A phosphate-handling site poses an awkward problem for a protein binder. Its charged and polar groups are well served by water, and whatever covers them must replace that water while also fitting the surface around them. The target here is the phosphohistidine phosphatase SixA from Idiomarina, whose site combines arginines and histidines with acidic and nonpolar neighbours. All structures and outcomes below are computed, with the effect of each edit inferred from a prediction rather than measured.

Target sequence: MRLYIMRHGHAVLPLSTQSDEERRLTPEGEQEVVTTATWLAQKAGQLDSCLVSPYIRAQQTATVAMGCVNTNSRNDVRELTPDTDPGKALTAVAAEIEAHNYQQVLLVSHMPLVSYLVHEIDRSKQPPIFPTGGIAVMEFDPQSLRGTFEQLMAAERCVV

Starting binder, an 89-residue miniprotein: MRSPKLRIIVAGLLALYPIISEQLMKAGLYKARKEFSDIYDDVDYENEKDVKKVFKKLVKLFEKEYKKSKDKEERKVLKEIIHKLKSAQ

Computed backbone of the complex, before any changes:
Amino acid sequence: MRLYIMRHGHAVLPLSTQSDEERRLTPEGEQEVVTTATWLAQKAGQLDSCLVSPYIRAQQTATVAMGCVNTNSRNDVRELTPDTDPGKALTAVAAEIEAHNYQQVLLVSHMPLVSYLVHEIDRSKQPPIFPTGGIAVMEFDPQSLRGTFEQLMAAERCVV
Amino acid sequence: MRSPKLRIIVAGLLALYPIISEQLMKAGLYKARKEFSDIYDDVDYENEKDVKKVFKKLVKLFEKEYKKSKDKEERKVLKEIIHKLKSAQ
């Protein structure tokens, strides 16, 4: 199956009185997501699901991305937070994919977790560095928890 | 694109993450580990100043935890982490 792994868009700096979970996207972060999600729409056509971290910046990223690429469903996955062990995160994602037999999924999460998810799936690759709004394209087998890292698309590399 | 050395610095910063995360988990420093993870996600990895600020933020976090800690093993782990971060700058 096709797994697309996305880091949320650029978010506001943390304020001393605001929790990290509550940081929102900047206008630039929204535009980053529009750019890469429009590229994803051309590549994938339609997604079966978007699996997304409960953090506000990831939630907003998923909302913006789903406005650009047709997506049939959306589910919050608590194991996609920044502090989650990559093995636990991958197991949770694989369980959701298998339960619904999804063929194309967008996953919205955080650095450094997204880098280590790529490495867990394809151990022949070093964990790639994700820019905000960046999308890694994976071929993934949810039964073996393995696959191949094909490419990482950044907003600055998308053709306008 | 990135400066010639930024890629090496970022690779070093990312390589430290699982090591320090495991040390914090084993020491029971769960709140500090959450803050540590959040700092990593608040980074523009293509901005050299932002990447260098991460090392300063992490050192400050663990120095604060060291001053608060009364547990001998916690203090030892925190010192080791601070040393790793300072050596990787």
């Amino acid at each position: 199956m096709r797994l697309y792994i996305m880091r949320h868009g650029h978010a506001v700096l943390p304020l001393s009185t605001q929790s990290d979970e509550e940081r929102r996207l900047t206008p630039e972060g929204e535009q980053e997501v529009v750019t890469t999600a429009t590229w994803l729409a051309q590549k994938a056509g339609q997604l079966d699901s978007c699996l997304v971290s409960p953090y506000i910046r990831a939630q907003q990223t998923a909302t913006v991305a789903m406005g650009c690429v047709n997506t049939n469903s959306r589910n919050d996955v608590r194991e996609l937070t920044p502090d989650t062990d990559p093995g636990k995160a991958l197991t949770a994602v694989a369980a959701e994919i298998e339960a619904h037999n999804y063929q194309q999924v967008l996953l919205v999460s955080h650095m450094p977790l997204v880098s280590y998810l790529v490495h867990e799936i394809d151990r022949s690759k070093q964990p790639p560095i994700f820019p905000t709004g960046g999308i890694a394209v994976m071929e993934f087998d949810p039964q073996s928890l393995r696959g191949t890292f094909e490419q990482l698309m950044a907003a600055e590399r998308c053709v306008v | 694109m990135r400066s010639p050395k930024l890629r090496i610095i970022v690779a070093g910063l990312l390589a430290l993450y699982p090591i320090i995360s495991e040390q914090l988990m084993k020491a029971g420093l769960y709140k500090a580990r959450k803050e540590f993870s959040d700092i990593y996600d608040d980074v523009d990895y293509e901005n050299e100043k932002d990447v260098k600020k991460v090392f300063k933020k992490l050192v400050k976090l663990f120095e604060k935890e060291y001053k608060k800690s009364k547990d001998k093993e916690e203090r030892k782990v925190l010192k080791e982490i601070i040393h790793k971060l300072k050596s990787a700058q």

Each mutant is compared with its parent, the best design up to that point.

## Mutant 1: D41E and E46H

Together, D41E and E46H are predicted to weaken the interaction greatly. In the parent, Asp41 on the binder's second helix forms salt bridges with target Arg7 and Arg57, and hydrogen bonds with His8, His110 and the backbone of Met111. Binder Glu46, in a loop, lies near the like charge of target Glu156.

The mutant cannot be placed reliably on the target. Glutamate's extra methylene may push the carboxylate out of its network, although the two edits are not separated here. Neither is kept.

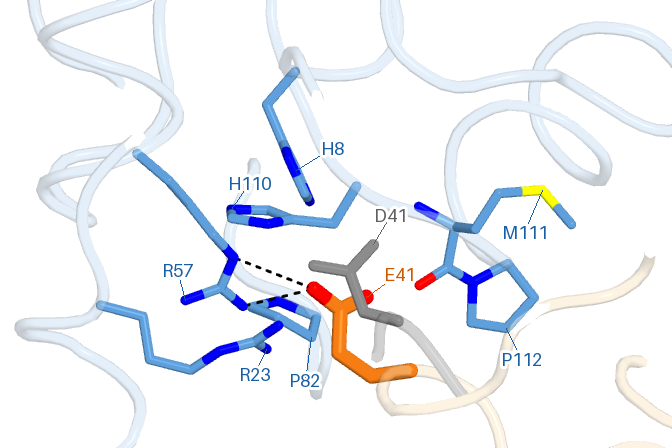
D41E, with the old side chain gray, the new one orange and target residues blue, including His8, Arg57, His110 and Met111. Dashes in these pictures mark polar contacts in a single prediction; the text counts only contacts that most of the models share.

## Mutant 2: L14M

Predicted binding rises with L14M. Leu14, on the binder's first helix, rests against target Met111 and makes a backbone hydrogen bond to Tyr116. Methionine preserves both contacts and also lies against target Tyr116 and Ile129, though binder Pro18 loses touch with Tyr116. The longer, flexible chain probably covers this nonpolar patch better than branched leucine does. This mutant becomes the parent.

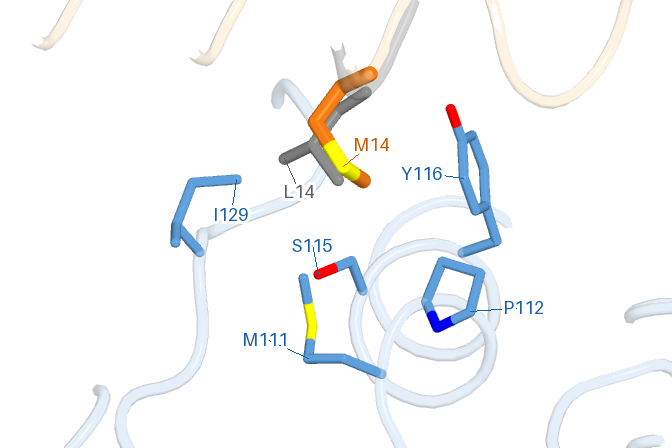
L14M among target Met111, Pro112, Ser115, Tyr116 and Ile129.

## Mutant 3: K34L

Relative to the parent, K34L is expected to bind worse. Lys34, on the binder's second helix, makes a salt bridge with target Glu21 and a hydrogen bond with Tyr55. Leucine can make neither and instead leans on target Asp83. A hydrocarbon seems a poor exchange for a cation among these acids, even with a new contact between binder Met14 and target Pro112. Lysine stays.

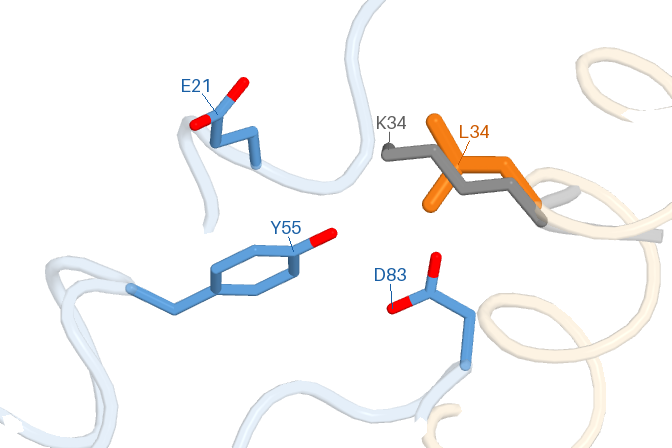
K34L beside target Glu21, Tyr55 and Asp83.

## Mutant 4: D41E and V43F

For D41E with V43F, the computed verdict is a severely impaired binder. The parent has the Asp41 network and a backbone hydrogen bond from its loop residue Val43 to target Arg7; the mutant yields no trustworthy arrangement to compare. Phenylalanine's bulk may contribute, but D41E is common to this result and that of mutant 1, so suspicion falls on the longer acid. Both edits are dropped.

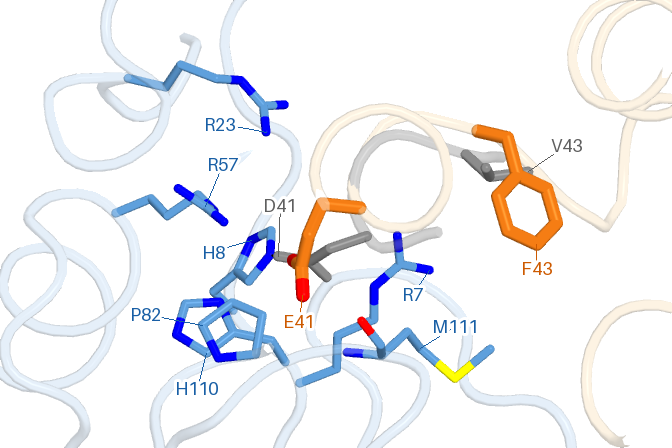
D41E and V43F, with target residues including Arg7, His8, Arg57 and His110.

## Mutant 5: S37A and D38A

Modelled with the target, the mutant carrying S37A and D38A appears to be a stronger binder. Both positions lie on the binder's second helix. Ala37 sits against target Pro82 and Asp83, as serine did. Asp38 held a negative charge close to target Asp20 and Glu21, whereas Ala38 touches Asp20 without that repulsion.

Electrostatic relief is a plausible explanation, but neither edit is tested alone. Both are carried forward, even though binder Lys34 loses its hydrogen bond to target Tyr55 and binder Arg33 has less contact with target Asp83.

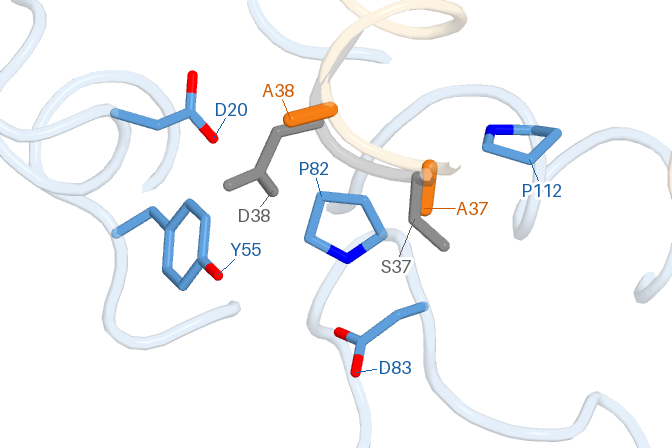
S37A and D38A near target Asp20, Tyr55, Pro82, Asp83 and Pro112.

## Mutant 6: D42N

For predicted binding, D42N is of little consequence. Asp42, on the binder's second helix, forms a salt bridge with target Arg23. Asparagine stays against that arginine and hydrogen bonds to it, which suggests that a neutral group of similar size can stand in for the charge. The parent is retained.

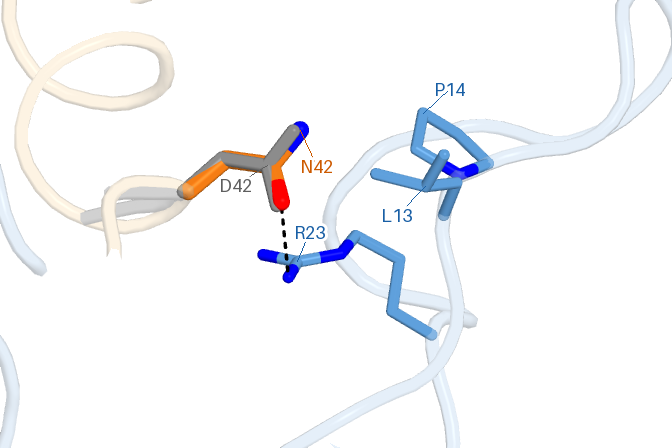
D42N with target Leu13, Pro14 and Arg23.

## Mutant 7: A37E

The edit A37E greatly weakens the modelled interaction. Binder Ala37 fits against target Pro82 and Asp83, but with glutamate there the complex has no dependable geometry. The likely difficulty is that a larger, negative side chain must fit into close quarters beside another acid. Alanine stays.

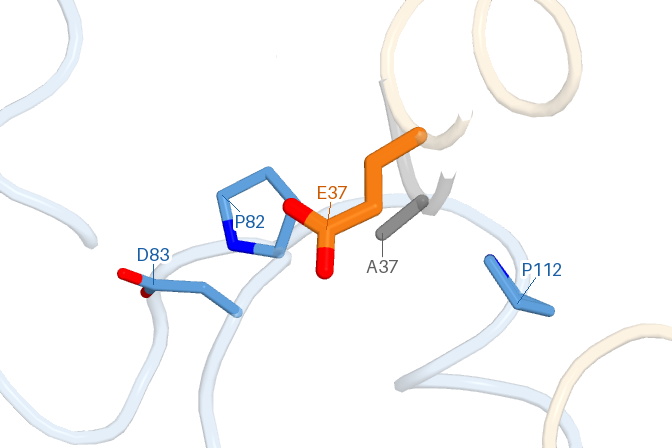
A37E beside target Pro82, Asp83 and Pro112.

## Mutant 8: R33K

With R33K, predicted binding stays about level. Arg33, on the binder's second helix, donates a hydrogen bond to the backbone of target Asp83, and lysine does the same. Either long, basic donor appears adequate, and the parent keeps arginine.

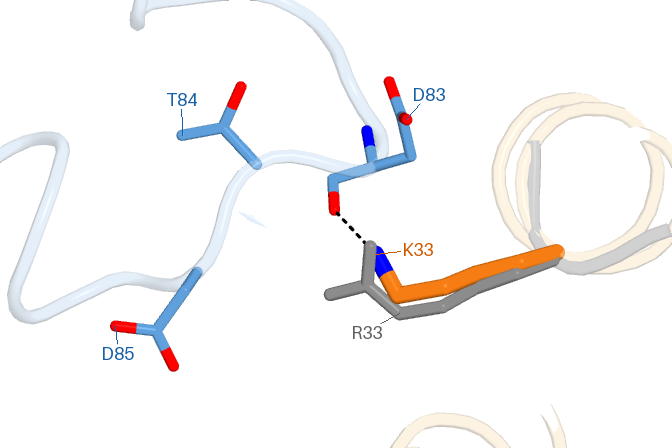
R33K near target Asp83, Thr84 and Asp85.

## Mutant 9: D42Q

Compared with the parent, D42Q is predicted to bind better. Binder residue 42 gives up its salt bridge with target Arg23, lies against target Leu13 and Pro14, and hydrogen bonds to Asp20. Meanwhile, binder Asp41 gains a backbone hydrogen bond to Arg23.

Since asparagine made little difference, removing the charge is unlikely to be the whole explanation. Glutamine's extra reach probably brings the amide to new partners. This mutant becomes the parent.

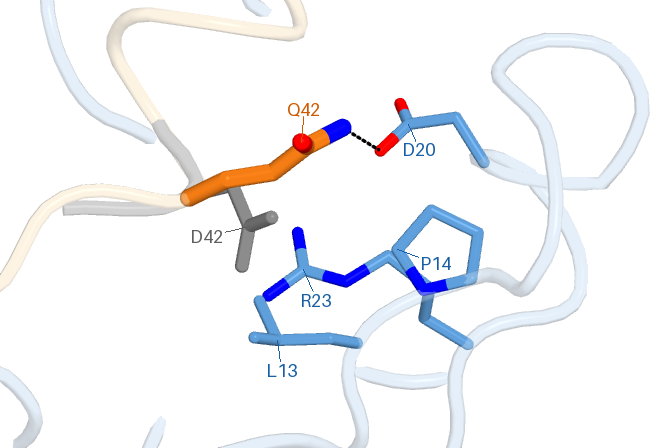
D42Q among target Leu13, Pro14, Asp20 and Arg23.

## Mutant 10: M1R and A37L

For M1R with A37L, the prediction is an impaired binder. Met1, at the binder's amino terminus, touches target Ile129. Arginine there finds no lasting partner, although binder Arg2 takes up contact with Ile129. Leu37 meets target Asp83 but loses alanine's contact with Pro82, and binder Lys34 also comes away from Asp83.

Crowding at position 37 would agree with the A37E result, but the loss of methionine may matter too. Neither edit is kept.

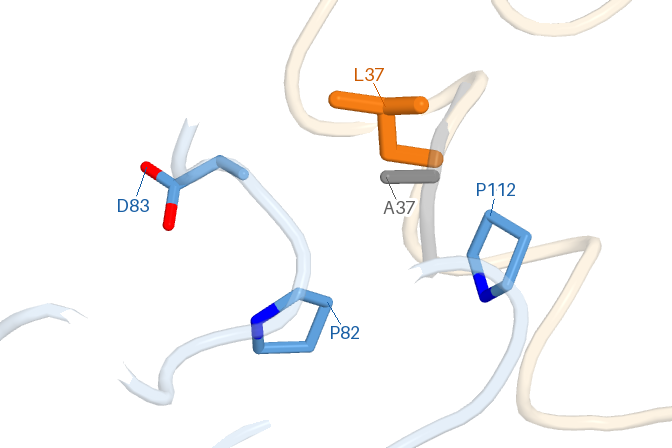
A37L beside target Pro82, Asp83 and Pro112.

## Mutant 11: E46S and S69A

In the modelled complex, E46S with S69A seems to bind much as the parent does. Both are binder loop positions with no persistent target contact before or after the change. Contacts from binder Met1 to target Ile129 and from binder Gln42 to target Leu13 lapse without evident cost. The parent stands.

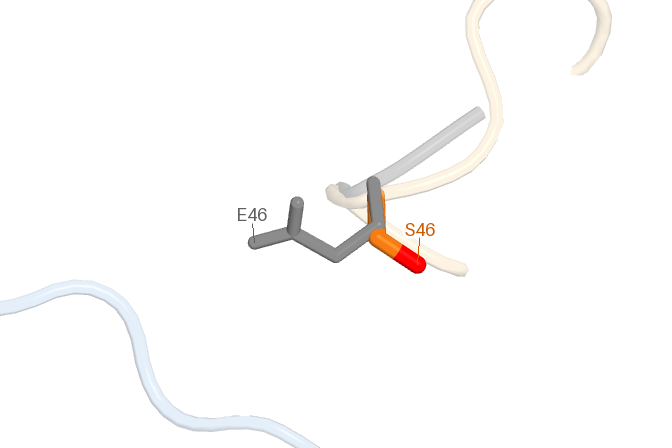
E46S, with no target residue near enough to be drawn.

## Mutant 12: M25K

M25K is essentially neutral for predicted binding. Met25, on the binder's first helix, has no regular partner, while lysine forms a salt bridge with target Asp85. Binder Arg33 also pairs with Asp85, giving up its hydrogen bond to the target's Asp83 backbone. The new ion pairs may only repay that loss and the cost of shedding water. The edit is not adopted.

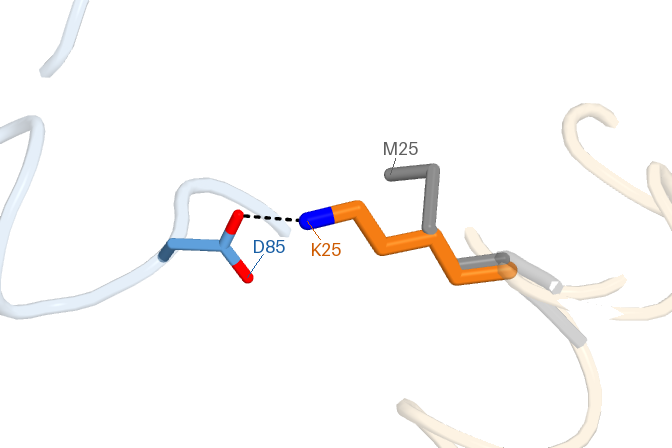
M25K with target Asp85.

## Mutant 13: D41Y

D41Y is predicted to weaken the interaction sharply, and no reliable bound structure emerges. Tyrosine removes the charge that binder Asp41 offers target Arg7 and Arg57, and brings a large ring to a space occupied by a short acid. Either change could be responsible, but this lone edit shows that position 41 itself is sensitive. Aspartate stays.

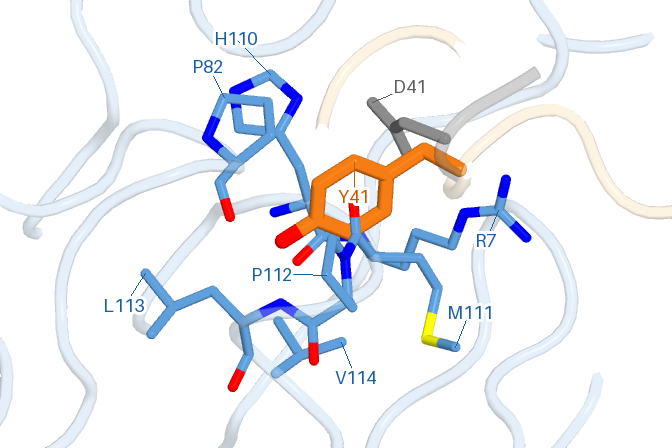
D41Y, laid onto the parent's pose, with target residues including Arg7, Pro82, His110 and Met111.

## Mutant 14: R2D

Computed binding holds about steady with R2D. Neither side chain at this binder loop position keeps contact with the target, which may be why the charge reversal is tolerated. Binder Glu46 comes near target Glu156 again, with no apparent penalty. The parent is unchanged.

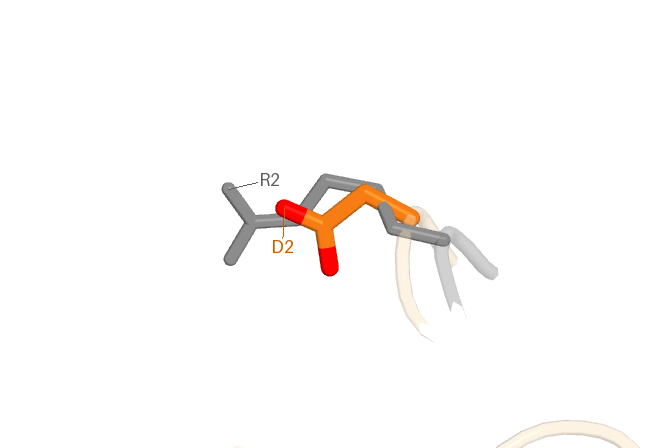
R2D, with no target residue close enough to show.

## Mutant 15: M25K and E35R

M25K with E35R is expected to bind about as well as the parent. Binder Lys25 and Arg33 again form salt bridges with target Asp85. On the binder's second helix, Glu35 had no stable target contact, while arginine reaches target Thr17. The added contacts alone do not explain the level outcome, and neither edit is carried forward.

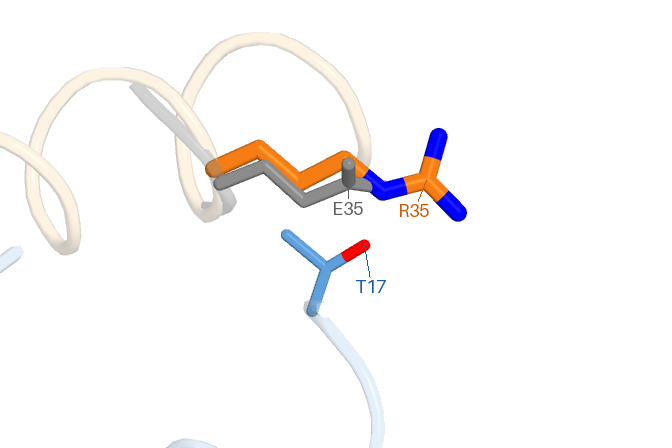
E35R beside target Thr17.

## What the site asks of a binder

The best design overall is mutant 9, which carries L14M, S37A, D38A and D42Q. Its interface is modelled with confidence, and it is predicted to bind far better than the starting design.

Its sequence: MRSPKLRIIVAGLMALYPIISEQLMKAGLYKARKEFAAIYDQVDYENEKDVKKVFKKLVKLFEKEYKKSKDKEERKVLKEIIHKLKSAQ

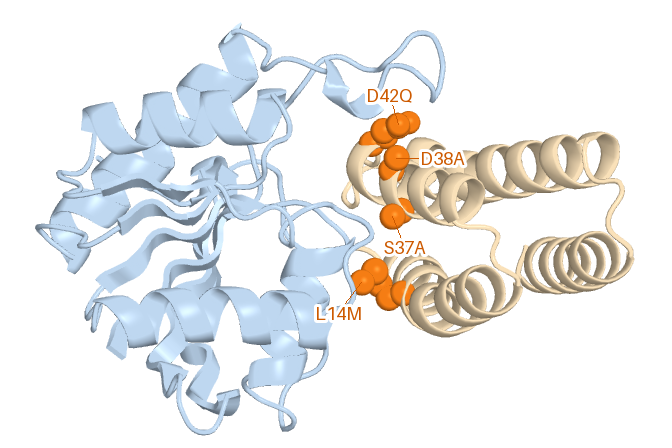
The whole final complex, with the target pale blue, the binder pale orange and side chains that differ from the start as orange spheres.

The predictions favor aspartate at binder position 41, set among target Arg7, Arg57, His8 and His110. Around it, they prefer the longer amide of glutamine at 42, small neutral side chains at 37 and 38, and lysine at 34 facing target Glu21. Either arginine or lysine serves at 33. On the binder's first helix, they favor methionine over leucine at 14, against target Met111, Tyr116 and Ile129. Binder Val10, Tyr17, Tyr40 and Tyr45 also cover nonpolar target residues, though no edit tests them.

The predictions argue against enlarging residue 41, putting an acid or probably any bulky group at 37, and trading Lys34 for leucine. An acid at 38 is probably also best avoided, and extra salt bridges to target Asp85 bring no computed gain. The favored binder offers a short acid to the basic centre of the site, and neutral or basic side chains to the acids around it.